Client: This site on the fructose-specific PTS EIIA component of Bacillus subtilis mixes exposed loop backbone with helices bearing hydrophobic, polar and acidic side chains. How can an antibody cover the greasy parts while satisfying the polar groups it buries?

The target is: MISVIISGHGDFPIALKESSGMIFGEENNLIAVPFFKGEGIQTLQEKYHQALKDIPEEHEVLFLVDIFGGTPYNAAASFIAEDQRMDMAAGVNLPILLEVLSLREHLALKDLLNNLKAMSQQSFQVCSEHLEKVKTANQDTREDEL

The starting Fv is: VH: QVQLQESGPGLVKPSETLSLTCTVSGFSFGGFAYHWVRQAPGKGLEWLGVIFADEFTEYNTPFTSRLTISVDTSKNQFSLKLSSVTAADTAVYYCARDEFQGFDHWGQGTLVTVSS VL: EIVLTQSPDFQSVTPKEKVTITCRASQSVLNSLHWYQQKPDQSPKLLIKHASTLQSGIPSRFSGSGSGTDFTLTINSLEAEDAATYYCQQQFNAPFTFGQGTKLEIK

Predicted complex (target, then binder):
Amino acid sequence: MISVIISGHGDFPIALKESSGMIFGEENNLIAVPFFKGEGIQTLQEKYHQALKDIPEEHEVLFLVDIFGGTPYNAAASFIAEDQRMDMAAGVNLPILLEVLSLREHLALKDLLNNLKAMSQQSFQVCSEHLEKVKTANQDTREDEL
Amino acid sequence: QVQLQESGPGLVKPSETLSLTCTVSGFSFGGFAYHWVRQAPGKGLEWLGVIFADEFTEYNTPFTSRLTISVDTSKNQFSLKLSSVTAADTAVYYCARDEFQGFDHWGQGTLVTVSS
Amino acid sequence: EIVLTQSPDFQSVTPKEKVTITCRASQSVLNSLHWYQQKPDQSPKLLIKHASTLQSGIPSRFSGSGSGTDFTLTINSLEAEDAATYYCQQQFNAPFTFGQGTKLEIK
């Protein structure tokens, strides 16, 4: 079982957790840890430490953070370096979080992260590019029928 | 090869602002913490502060009112400004890279002398 | 602020001897302690990270041990090129302070 810590700037992790609840339902072992303006690295690391105390020792732990190399990322890096049960991914969004919640009951952390890397390219889409693909596909189908 | 290089004036007058820039090359700028460290002649290393990719900064306590660290990711640079300098601020200034696993790359250092 | 106190301040040593340098923290830093070597007119060089992990490219005669408040850097069979000043640094809480340094000289 994989426990998840969502972290990021301001209310981001709290809001992301709430949004996932709208779609996936309320989940256990999903902890939001915000980093607020005026806090230091130690304050955030203390919050991580407290969140980790509530996680069963048999669980793997996944940190999902907003910005690669940002404060939530750097504050968590030493925890990851010291514990093989833990890892971290940056650039979380709602599609990625929902995928984590869906897969974490069936996959070990390493396999889950490999799936997320494969899926991350699909979570960002540009509407005009999609519409152009649809127009091209429709034109090709019409040309084949003619 | 990752390289860090400090640049800026080597001589600064008392009460003025010391301004240095560190240019990072040979590697992607993101995903790292960037530090300033100084060493007064014949003295030990003194940590000054850090900046992250989200522009979060933290400064050593004696410097919180005088020190500003900033980043320009488009130029792969981060900078130091230390205001109201005195002779006590004469030191070699180093920039350094970090992933919270120790400072694995350092600039060569630049001596800044504060003198009338 | 976490104060790091190194011992000794100076040591004059004979080549091939074992050298031990200690670092005491004023409060626990867990294993978030790093060791650096600095030769004259050079930038510091990371030797040991997280108390005991040897940095890539550093000779195996260097080793680190300890946790909490008491840490040790060991140089087994000192070589002439190891004459330098050695610093410990904690990265547990900002400010990320350094020890005062230990200078090793070769007899």

Consultant: Shape and hydrogen bonding have to work together. Every structure and outcome here comes from a predictive model, not from measurement. Numbering runs sequentially along each chain; binder residues carry VH or VL, and all others are the target's. Each round is compared with the reference, the best design so far.

Client: What does VH F56→Q do? The phenylalanine lies against target F35, G40 and T71.

Consultant: It gives a large predicted gain and enters the reference. Glutamine keeps F35 and T71, while VH E58 picks up I41, and hydrogen bonds link VL N31 to A81 and VL F92 to Q45. A slimmer, polar side chain may let the whole Fv settle better.

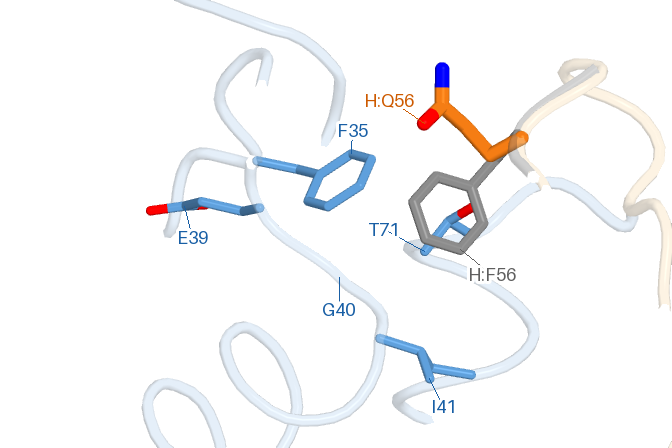
VH F56→Q beside target F35, G40 and T71, with the old side chain gray, the new one orange and target residues blue. Only one of the repeated predictions is pictured each time, with dashes for its possible hydrogen bonds; the text goes by what most predictions agree on, which may be fewer bonds.

Client: And VL Q91→E, in CDR-L3, where glutamine has no consistent target contact?

Consultant: It comes out far behind in the prediction, with no reliable placement on the target. Contacts don't explain this, though the new charge may disturb the Fv's own packing.

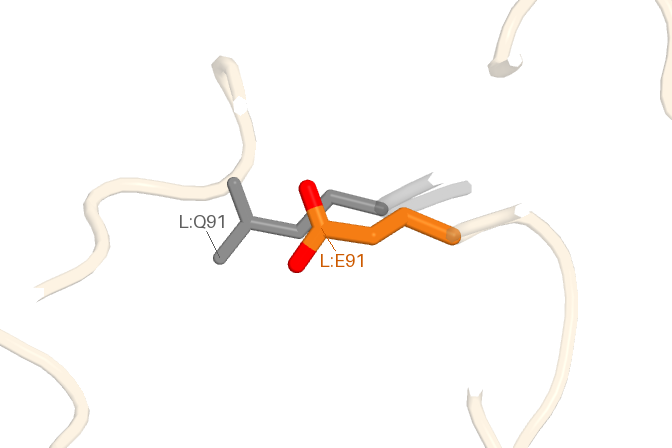
VL Q91→E, with no target residue near enough to draw.

Client: What about VL F92→Y? The phenylalanine rests on target S78, and its backbone hydrogen-bonds to Q45.

Consultant: Tyrosine makes a poorer predicted binder. It only grazes Q45, and despite new contacts elsewhere, VH F100 loses A77 and VL L30 loses E82. Accommodating the hydroxyl may shift the loop.

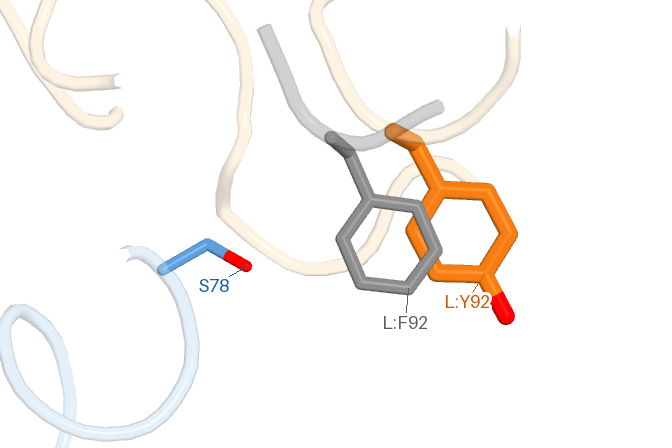
VL F92→Y beside target S78.

Client: How does VH Q56→S fare, given that glutamine touches target F35 and T71?

Consultant: It is a large predicted loss, and the binding orientation becomes uncertain. Shrinking this position evidently has limits: serine may be too short to reach those neighbours.

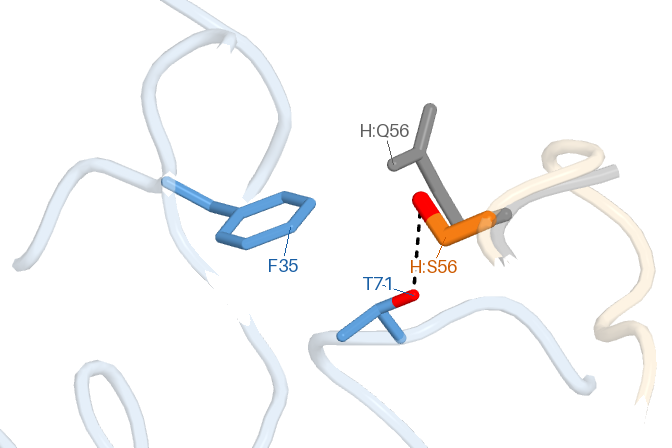
VH Q56→S with target F35 and T71.

Client: Suppose VL Q91→E and VL F92→Y come together. Of the old pair, only phenylalanine steadily touches the target, at Q45 and S78.

Consultant: Together they are predicted to destabilize the complex greatly, and no dependable arrangement emerges. Each is unfavorable alone, and neither rescues the other.

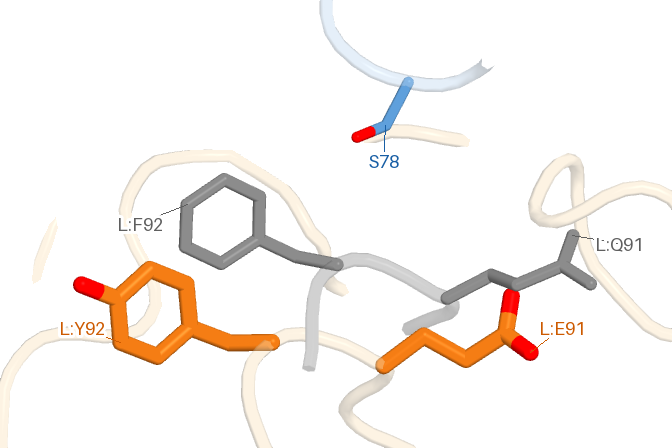
VL F92→Y and VL Q91→E, with target S78.

Client: Consider VH A53→H with VH E58→W, both in CDR-H2. Alanine pairs backbone to backbone with target G69; glutamate touches I41 and hydrogen-bonds to its backbone.

Consultant: That is a much poorer predicted binder, with no trustworthy placement. Histidine may crowd the glycine loop, and tryptophan cannot replace glutamate as a hydrogen-bond acceptor, but this round doesn't separate their effects.

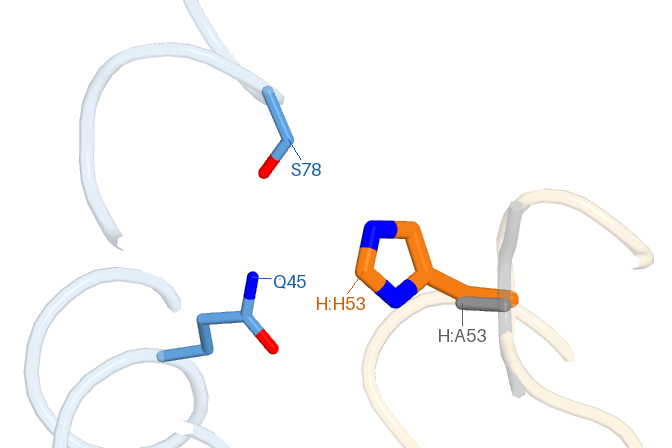
VH A53→H with target Q45 and S78, the old binder overlaid on the new pose.

Client: What of VL N93→S, where asparagine leans on target Q42?

Consultant: It comes out behind in the prediction. Serine keeps Q42 and even adds a hydrogen bond to it, but VH Q56 loses T71, VH F100 loses A77 and VL L30 loses E82. The lost packing apparently outweighs the new contacts.

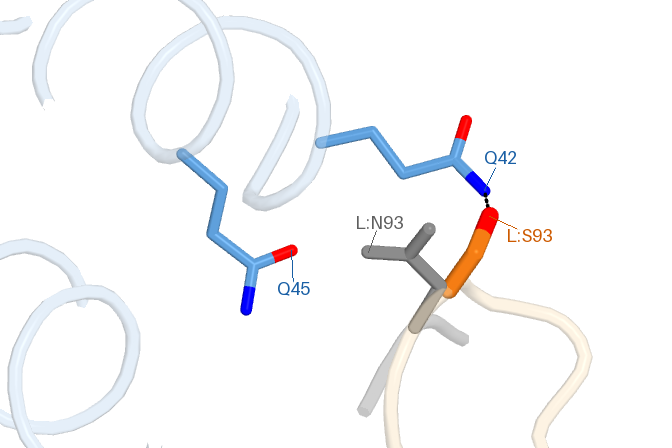
VL N93→S near target Q42 and Q45.

Client: And VH A53→V with VL F92→A? The old alanine bonds to target G69, and the phenylalanine meets Q45 and S78.

Consultant: The predicted loss is large. Valine still touches G69 but lacks the backbone hydrogen bond, while VL A92 loses S78 and hardly reaches Q45. Either substitution could be responsible. Notice that changing side chains can cost backbone bonds.

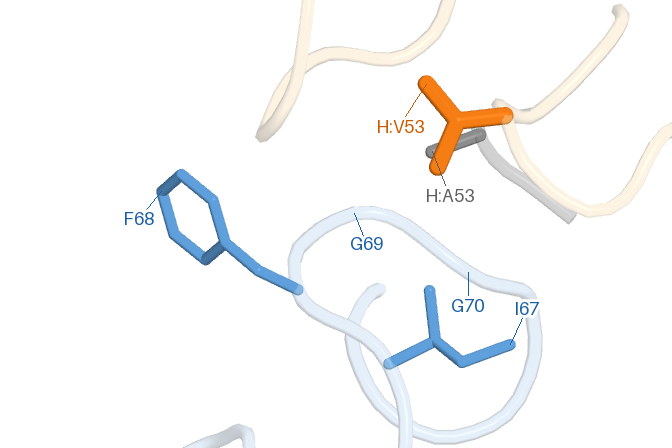
VH A53→V beside target I67, F68, G69 and G70.

Client: How about VH F103→L, in CDR-H3, with VL Q91→E? Neither old residue steadily contacts the target.

Consultant: The pair is predicted to stabilize the complex, and both join VH Q56 in the reference. VL E91 makes a backbone hydrogen bond with S78, VH F100 gains Y73 and I80, and VH Q101 gains A77. Leucine has no steady target contact, yet VL Q91→E without it is a large predicted loss. Perhaps leucine makes room for glutamate and lets CDR-H3 shift. Its effect alone is unknown.

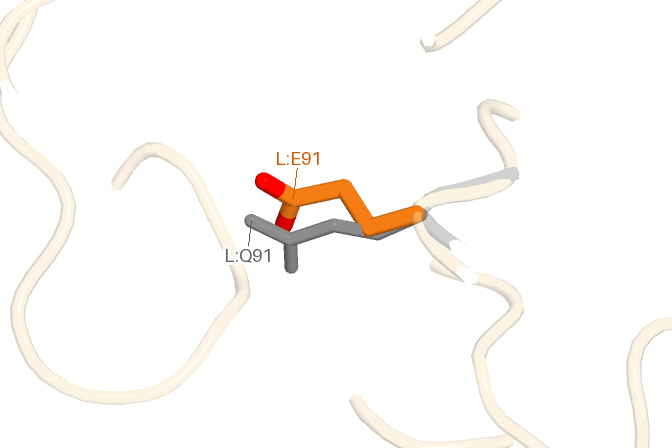
VL Q91→E, with no target residue within drawing distance.

Client: What happens with VH D54→S? Aspartate nestles against target H9, G70 and T71, hydrogen-bonding to H9 and to the side chain and backbone of T71.

Consultant: The design falls far behind in the prediction and finds no convincing position. Serine, shorter and uncharged, probably cannot sustain the carboxylate's network.

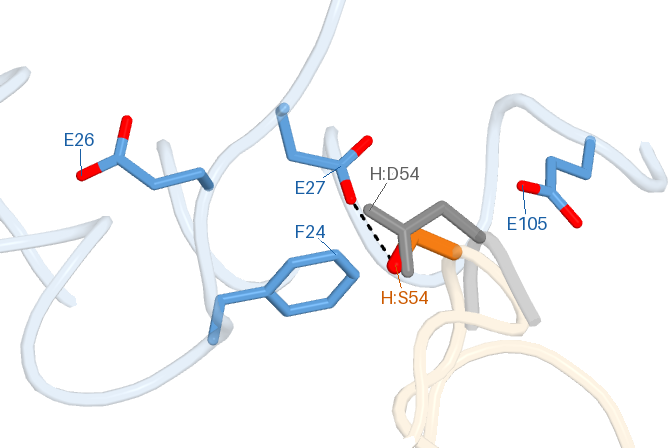
VH D54→S with target F24, E26, E27 and E105, the old binder overlaid on the new pose.

Client: And VL S32→Y, in CDR-L1? Serine hydrogen-bonds to target S78.

Consultant: It is predicted to destabilize the complex severely, leaving its geometry uncertain. Tyrosine carries its hydroxyl beyond a bulky ring, probably too far out for this close contact.

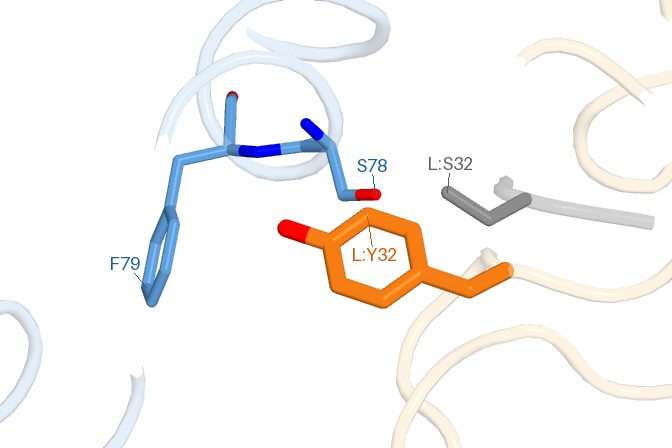
VL S32→Y near target S78 and F79.

Client: What does VH Q56→N do to glutamine's contacts with target F35 and T71?

Consultant: Predicted binding is essentially unchanged, so the reference keeps glutamine. Asparagine trades that packing for a hydrogen bond to T71. Set against phenylalanine and serine, this suggests that a medium-sized amide suits the position.

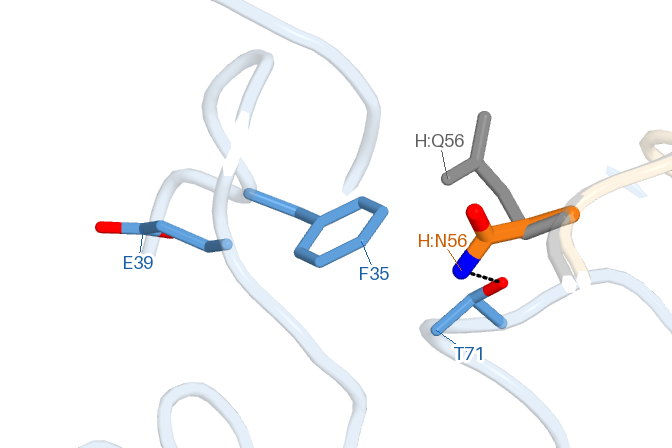
VH Q56→N with target F35, E39 and T71.

Client: Take VL N31→E. Asparagine hydrogen-bonds to the backbone of target A81, and through its own backbone to E82.

Consultant: Glutamate makes a far poorer predicted binder, without a reliable placement. Repulsion from E82 is a plausible cause.

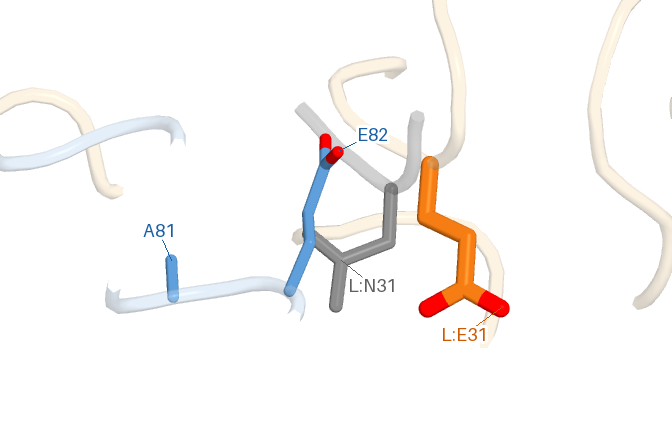
VL N31→E beside target A81 and E82.

Client: And VL N31→R, starting from those same bonds to target A81 and E82?

Consultant: It comes out slightly ahead in the prediction and joins the reference. Arginine gives up both hydrogen bonds and lies against E82. Charge attraction would fit the contrast with glutamate, although no salt bridge appears.

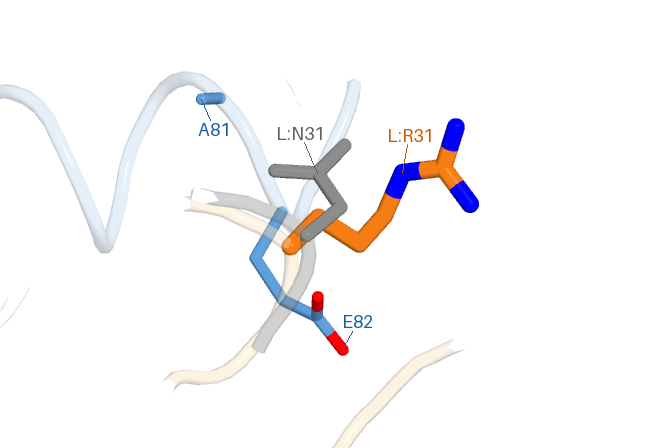
VL N31→R beside target A81 and E82.

Client: How does VH D54→S fare in this reference, where aspartate still meets target H9, G70 and T71?

Consultant: Again there is a large predicted loss and no dependable orientation. VL R31 apparently cannot make up for the missing network, so aspartate stays.

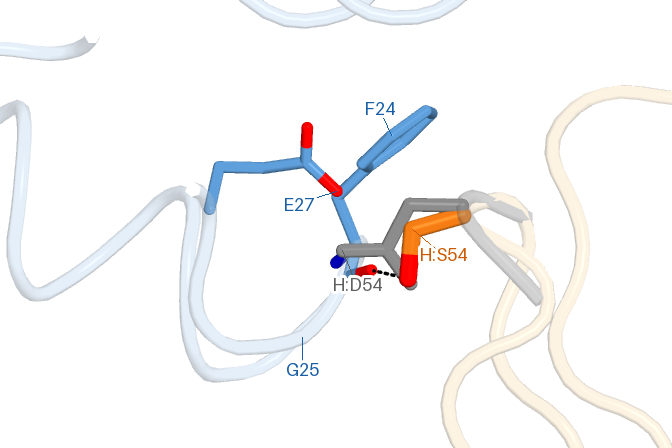
VH D54→S with target F24, G25 and E27, the old binder overlaid on the new pose.

Client: Which design is best overall?

Consultant: The one carrying VH F56→Q, VH F103→L, VL Q91→E and VL N31→R. It is a far better predicted binder than the start, with a confidently modelled interface.

Its sequence is: VH: QVQLQESGPGLVKPSETLSLTCTVSGFSFGGFAYHWVRQAPGKGLEWLGVIFADEQTEYNTPFTSRLTISVDTSKNQFSLKLSSVTAADTAVYYCARDEFQGLDHWGQGTLVTVSS VL: EIVLTQSPDFQSVTPKEKVTITCRASQSVLRSLHWYQQKPDQSPKLLIKHASTLQSGIPSRFSGSGSGTDFTLTINSLEAEDAATYYCQQEFNAPFTFGQGTKLEIK

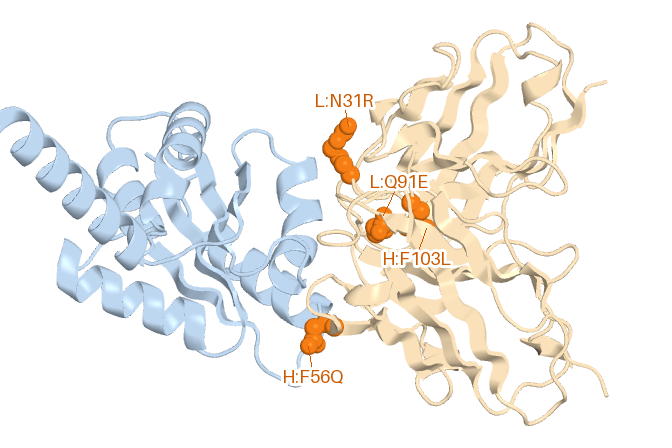
The final complex, with the target pale blue, the binder pale orange and side chains differing from the start as orange spheres.

Client: So what does this target want from a binder?

Consultant: In CDR-H2, the predictions favor aspartate at VH 54 for target H9 and T71, and an amide at VH 56. VH F52 covers I41, T71 and N74. Small VH A53 and acidic VH E58 bond to target backbone and look worth keeping, though that evidence comes from paired substitutions.

Along the helices, they favor aromatic VH F100 against Y73, A77 and I80, phenylalanine at VL 92 and small, polar VL S32 at S78, asparagine at VL 93 against Q42 and, slightly, arginine at VL 31 beside E82. Glutamate at VL 91 is favored only alongside leucine at VH 103.

The predictions argue against serine at VH 54, VH 56 or VL 93, phenylalanine at VH 56, tyrosine at VL 32 or VL 92, and a negative charge at VL 31.